The target was a HicB family protein from Negativicutes.

Target sequence: MKEDLQYYMSLPYREVIEADPSGGFVGHIAELPGCITQAETKTALLDLLDDAKEEWLAAALEDGVAIPEPARAEDYSGRFNLRLPKSLHKDLALTAKMEGVSLNQLAMCLIAGGLKASAAKQ

Starting antibody Fv, numbered sequentially along each chain: VH: QVQLVQSGAEVKKPGSSVKVSCKASGGTRSPAAISWVRQAPGQGLEYLGEVYPKHGITNYNKKFKGRVTITADKSTSTAYMELSSLRSEDTAVYYCAREADDYDFSPRDLAYWGQGTMVTVSS VL: DVVMTQSPLSLPVTLGQPASISCRSSQSLVGIDGITFLNWFQQRPGQSPRRLIYKASNRASGVPDRFSGSGSGTDFTLKISRVEAEDVGVYYCMQNRTLQVTFGQGTKLEIK

Co-folded model of the target and the binder:
């Protein structure tokens, strides 16, 4: 065990929240298996989920169980290679020119928007 | 380890209320939920609801919403279940139960149980 | 609400023989993280319920290994490999997948 509870509590674990078809809301910590709770309101759920996270981590530390860490921005360079169909590449380049931004800037905005749309459907 | 000790048996008249206590001791999870479950004579188990003592957050079985109030006193580690407007069909053993005391818990998993409190409603 | 249906409701068994109890839920008990929220309880005559199995297949502390749980989604089974006299009682499945916790009707296990 390399770190203490305070270290893990400071990490950006992802809280995933959904409305439950049978009523109320379900929340879990994406990186912590079995760290899940439910409540009638989102506000109550966030409070209970914070408690569940703290208790999960405290118990895992006590038992010496390996603790998953969330992916951190500093673990990524921010660079990757993307291959596109020629027609899509053309549309992207032309749109960027018309909006007065770099192809990179436009692509970044579109990816961010797409990721928001995808997260909302989960 | 985790122990749940409930208040003693009650005899009540129709239309009155009953308040059953559940004192929790032991365990390391401070904000574990305390749930209430009842069992009418010769019948199965019926969930009533829960309270998280740290926040006072509650969840109720919709069948009993409006008649059941579940509370906790964090300073005494005691949860309470109050059932109002009692009727003869409320005659049952009332149990408190608690979530597991390790990271392998799940919400409302009812890992530990009190000894039960008989509530008799008779005219 | 999630309806939990047990079968059989009465289970006479010869001492030393295996027993099997079925529980079916009206909807999947699998959470979004892949955990199955199904529990089995034993209630001996005159006693409080005792948890036997959690998360469909995990034995609770102190539960003999002759008890095992299996199943997925909506169909679950509690098995006792060799029934002993102390196993007499009523067995309940319970789902905690939703806020509205529900129990099966119970299965009364008796020695023939």

All complexes described here were modelled, and every binding outcome is a prediction drawn from those models rather than a measurement.

The first variant carried light-chain D33Q, in CDR-L1, and its predicted affinity increased over that of the starting design. The aspartate had only grazed target H28, P33, G34 and I36. Glutamine packed against target H28 and I36, hydrogen-bonded to H28, and formed further hydrogen bonds to the backbone of I29, L32 and G34. Beside it, light-chain I32 gained packing against target G27 and I36, although light-chain R97 and L99 lost their backbone hydrogen bonds to target Q38. Glutamine is longer than aspartate and can donate hydrogen bonds, which probably suited a site lined with backbone carbonyls. This variant became the incumbent, the design on which subsequent mutations were made and against which they were judged.

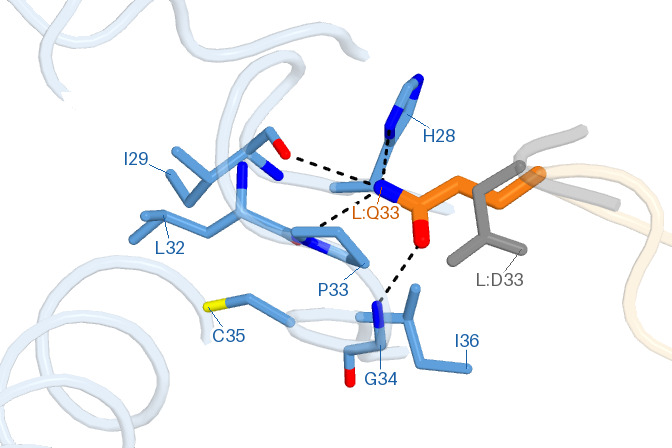
Light-chain D33Q is shown with the old side chain in gray, the new one in orange, and target H28, I29, L32, P33, G34, C35 and I36 in blue. The close-ups each come from a single predicted structure, whose polar contacts are dashed; the text follows the consensus of the predictions, so the two can differ.

Light-chain T98S, in CDR-L3, left predicted affinity about the same. Threonine and serine both lay at the fringe of target S22 and Q38, so the methyl group that distinguishes them apparently contributed little. The incumbent kept its threonine.

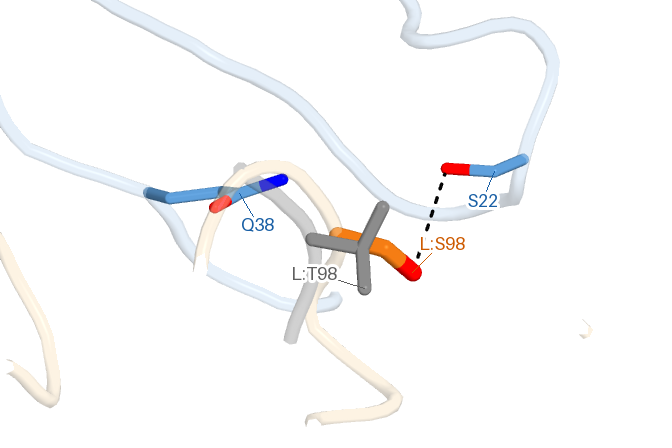
Light-chain T98S is shown with target S22 and Q38.

With heavy-chain H55R, in CDR-H2, predicted affinity increased. Histidine had rested against D47 and D51, on neighbouring turns of a target helix, and had hydrogen-bonded to D51. Arginine preserved the packing and formed salt bridges with both aspartates. Histidine is mostly uncharged at neutral pH, so the likely benefit was a full positive charge facing this acidic patch. The mutation was carried forward.

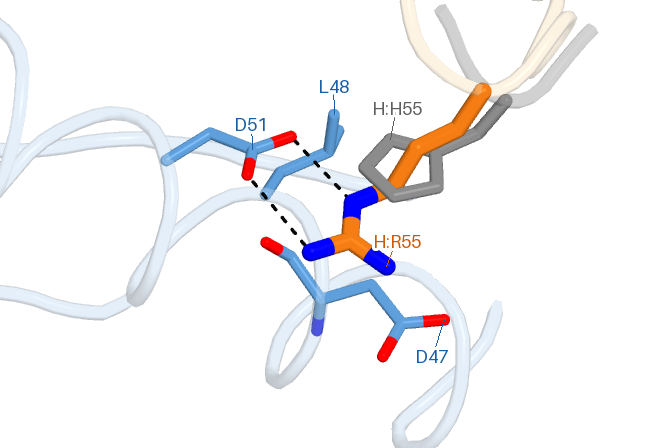
Heavy-chain H55R is shown with target D47, L48 and D51.

Light-chain L99F, in CDR-L3, produced a large decrease in predicted affinity. Leucine had packed against target Q38, A39 and E40. Phenylalanine retained these contacts and also reached target G24, while light-chain R97 regained its backbone hydrogen bond to target Q38. The contacts therefore did not explain the loss, although a bulky, rigid ring may have been harder to accommodate. Leucine stayed.

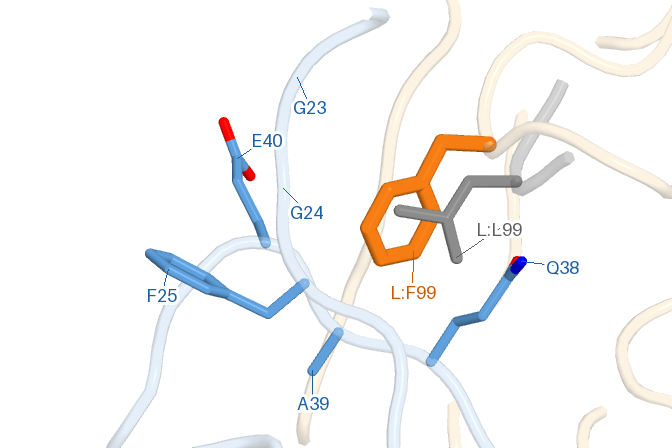
Light-chain L99F is shown with target G23, G24, F25, Q38, A39 and E40.

The next variant revisited CDR-L1 with light-chain Q33N, and predicted affinity decreased sharply. Asparagine still lay against target H28, but it lost the glutamine's hydrogen bonds to H28 and to the backbone of L32 and G34, along with the packing against P33 and I36. Light-chain I32 also lost its hold on target G27 and I36. Farther away, heavy-chain S30 lost a hydrogen bond to target E55, and light-chain R97 gained a backbone hydrogen bond to target Q38. Asparagine offers the same amide on a side chain one methylene shorter, so reach appeared to matter as well as chemistry. Glutamine was retained.

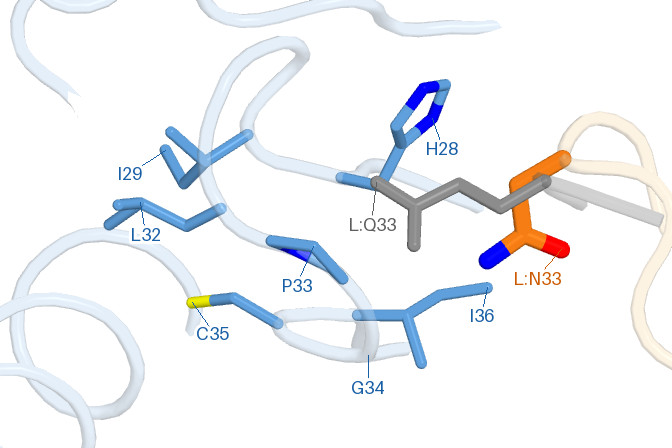
Light-chain Q33N is shown with target H28, I29, L32, P33, G34, C35 and I36.

Heavy-chain Y52M, in CDR-H2, decreased predicted affinity. Both residues packed against target L48. Elsewhere, heavy-chain T28 gained contact with target E62, and heavy-chain S30 lost its hydrogen bond to target E55. These changes offered no clear cause, but the flat tyrosine ring may have covered the target leucine better than a flexible methionine could. The incumbent stood.

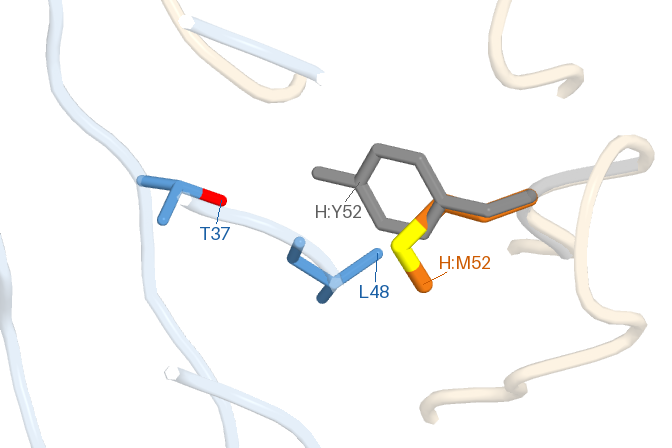
Heavy-chain Y52M is shown with target T37 and L48.

After light-chain N96Q, in CDR-L3, predicted affinity was essentially unchanged. Neither amide made more than glancing contact with target Q38, so the extra length found no new partner. The hydrogen bond from heavy-chain S30 to target E55 disappeared here too, suggesting that its loss alone cost little. The mutation was not kept.

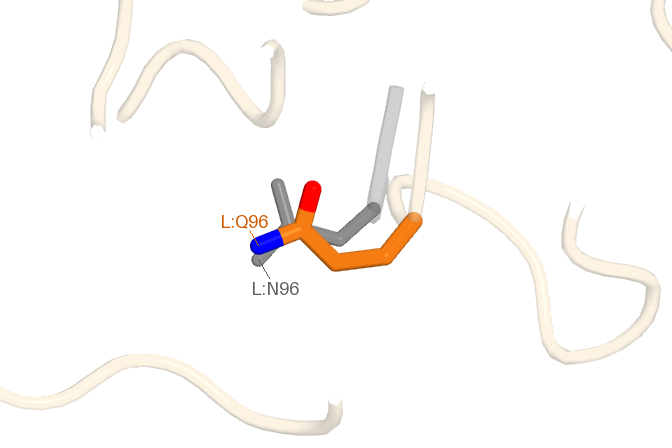
Light-chain N96Q is shown with no target residue near enough to be drawn.

Heavy-chain Y103R, in CDR-H3, brought an increase in predicted affinity. Tyrosine had lain against W56 and A59 on the target helix. Arginine kept those contacts, extended the packing to target A60, and formed a salt bridge with target D63. Its hydrocarbon stem could plausibly stand in for the ring on the nonpolar surface, while its charged tip reached the acid beyond. This variant became the incumbent.

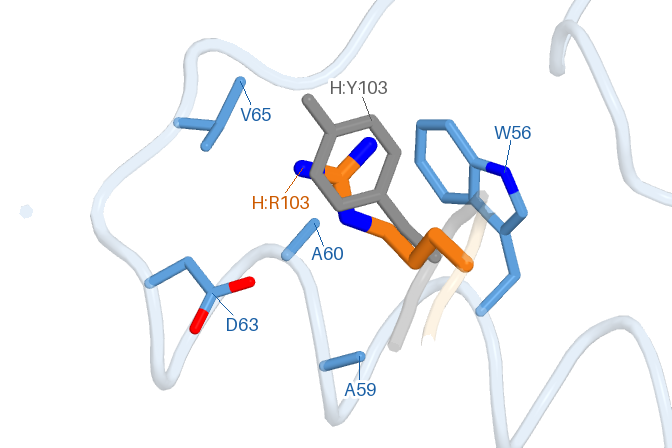
Heavy-chain Y103R is shown with target W56, A59, A60, D63 and V65.

When light-chain L99N was introduced into CDR-L3, predicted affinity decreased. The packing of leucine against target Q38, A39 and E40 gave way to marginal contact with Q38 and E40. Asparagine is branched much like leucine, but it is smaller and polar, and it probably covered this surface less well. The variant was set aside.

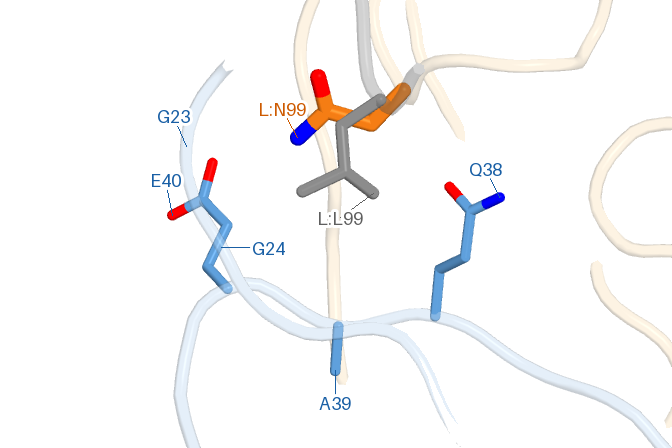
Light-chain L99N is shown with target G23, G24, Q38, A39 and E40.

Heavy-chain S30H, in CDR-H1, made little difference to predicted affinity. Serine had only brushed target E55 in the incumbent, whereas histidine packed against it and made a backbone hydrogen bond to it. Meanwhile, target D63 exchanged its salt bridge with heavy-chain R103 for one with heavy-chain R29, and light-chain Q33 lost its hydrogen bond to the backbone of target I29. Gains and losses may have cancelled, and serine remained.

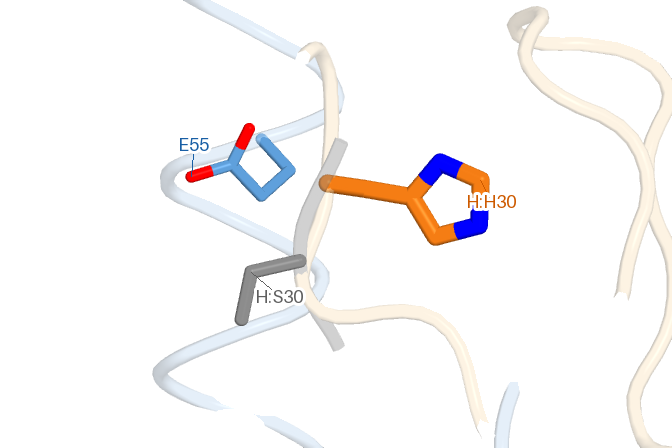
Heavy-chain S30H is shown with target E55.

Light-chain L99G removed that CDR-L3 side chain altogether, and predicted affinity decreased. Of the packing against target Q38, A39 and E40, only a slight touch on Q38 survived. Glycine may also have loosened the loop. Together with the phenylalanine and asparagine variants, this suggested a preference for a medium-sized aliphatic side chain, and leucine again stayed.

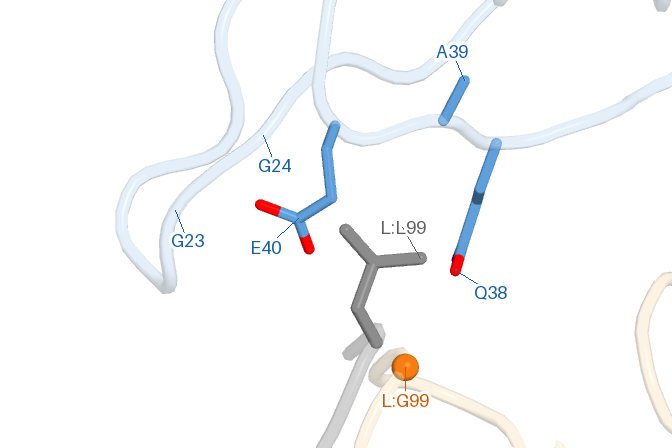
Light-chain L99G is shown with target G23, G24, Q38, A39 and E40.

For heavy-chain P31S, in CDR-H1, predicted affinity increased. In the incumbent, proline had scarcely met target E55. Serine hydrogen-bonded to E55 through both backbone and side chain, and it packed against target D51. Nearby, heavy-chain R29 moved its salt bridge from target E62 to E55. Proline has neither a backbone NH nor a hydroxyl, so the gain probably came from offering these donors to a carboxylate. The mutation joined the incumbent.

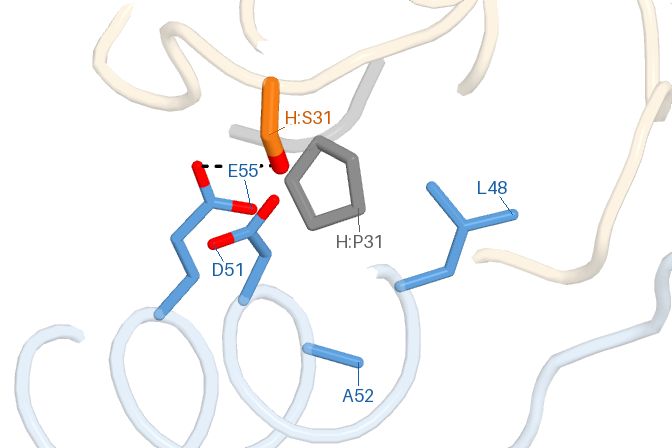
Heavy-chain P31S is shown with target L48, D51, A52 and E55.

At the adjacent position, heavy-chain S30F left predicted affinity roughly level. Serine and phenylalanine each made a backbone hydrogen bond to target E55, an interaction that requires no particular side chain. Light-chain Q33 lost its hydrogen bond to target H28 without evident penalty. The incumbent was unchanged.

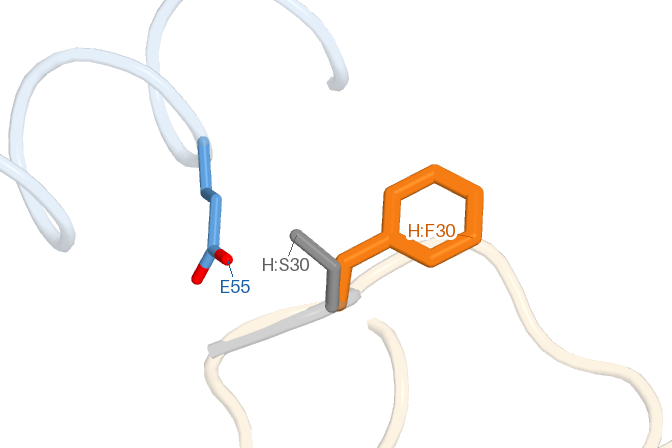
Heavy-chain S30F is shown with target E55.

With heavy-chain S31T, in CDR-H1, predicted affinity held about steady. Threonine preserved the hydrogen bonds to target E55 and the contact with D51, and it added packing against E55. The shared hydroxyl and backbone NH thus seemed to matter more than the extra methyl group. Serine was kept.

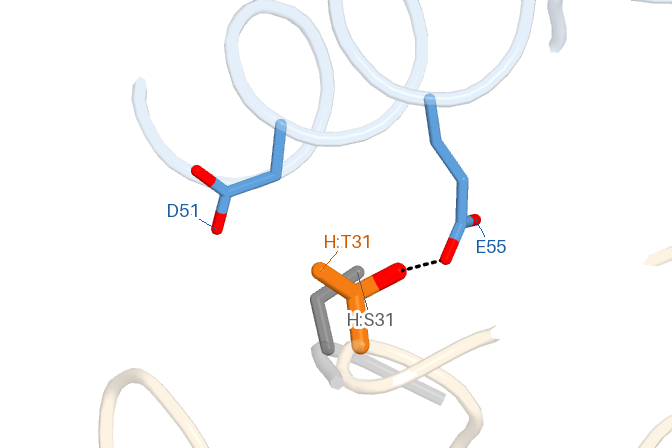
Heavy-chain S31T is shown with target D51 and E55.

Light-chain R97K, in CDR-L3, had no appreciable effect on predicted affinity. The arginine's salt bridge with target D20 was replaced by a backbone hydrogen bond to target Q38. Light-chain Q33 gained packing against target P33, while light-chain T98 lost packing against target S22. The salt bridge was apparently either dispensable or compensated for, and arginine remained in the incumbent.

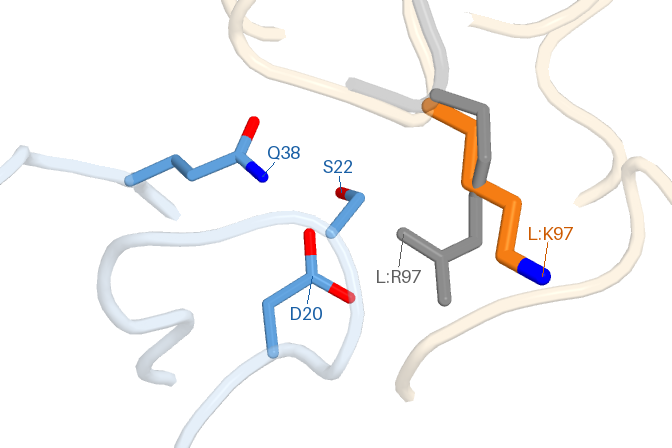
Light-chain R97K is shown with target D20, S22 and Q38.

Heavy-chain R55E reversed a charge in CDR-H2, and predicted affinity decreased. Arginine had formed salt bridges with target D47 and D51 and a hydrogen bond to the backbone of D47. Glutamate lost these and lay against target L48 and D51, placing its negative charge close to that of D51. Heavy-chain S30 gained a hydrogen bond to target E55, but heavy-chain S31 lost its packing against target D51. As with the histidine comparison, the result pointed to a preference for positive charge here. The mutation was dropped.

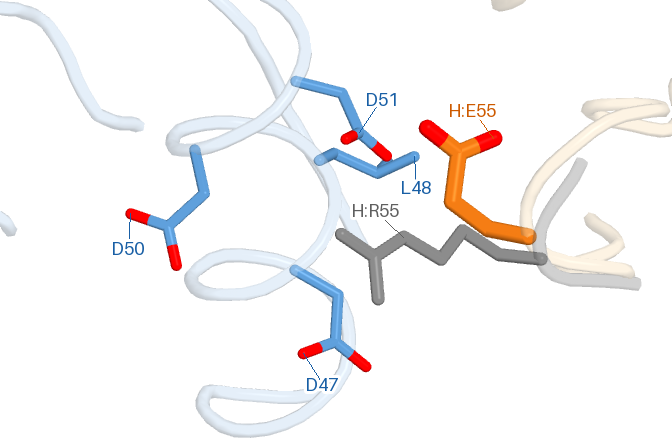
Heavy-chain R55E is shown with target D47, L48, D50 and D51.

The best design overall combined heavy-chain P31S+H55R+Y103R with light-chain D33Q. Its predicted affinity showed a large increase over that of the starting design, and its interface was modelled with confidence.

Final sequence: VH: QVQLVQSGAEVKKPGSSVKVSCKASGGTRSSAAISWVRQAPGQGLEYLGEVYPKRGITNYNKKFKGRVTITADKSTSTAYMELSSLRSEDTAVYYCAREADDRDFSPRDLAYWGQGTMVTVSS VL: DVVMTQSPLSLPVTLGQPASISCRSSQSLVGIQGITFLNWFQQRPGQSPRRLIYKASNRASGVPDRFSGSGSGTDFTLKISRVEAEDVGVYYCMQNRTLQVTFGQGTKLEIK

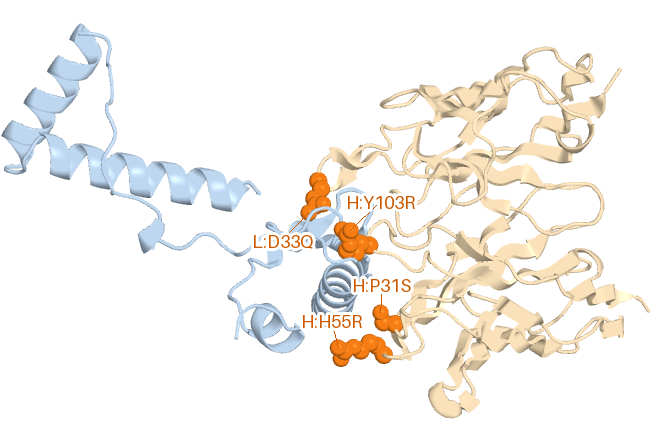
The whole final complex is shown with the target in pale blue, the binder in pale orange, and the side chains that differ from the start as orange spheres.

Along the target's acidic helix, the predictions favored positive charges and hydrogen-bond donors. Arginine suited heavy-chain position 55, facing target D47 and D51, and heavy-chain position 103, where it crossed target W56, A59 and A60 to reach D63. Heavy-chain position 31 did best with serine or threonine facing target E55, and tyrosine was preferred to methionine at heavy-chain position 52, over target L48. Heavy-chain R29 and K54 supplied further salt bridges but were never varied.

On the target's strands and loops, the predictions favored side chains of the appropriate length and shape. Light-chain position 33 called for glutamine, an amide long enough to reach the target backbone near H28, while the untested light-chain I32, I35 and F37 packed around target I36. Light-chain position 99 called for leucine against target Q38, A39 and E40. Heavy-chain position 30 and light-chain positions 96, 97 and 98 tolerated the mutations tried without benefiting from them. The choices to avoid, by these predictions, were a negative charge at heavy-chain 55, proline at heavy-chain 31, the shorter aspartate or asparagine at light-chain 33, and asparagine, glycine or especially phenylalanine at light-chain 99.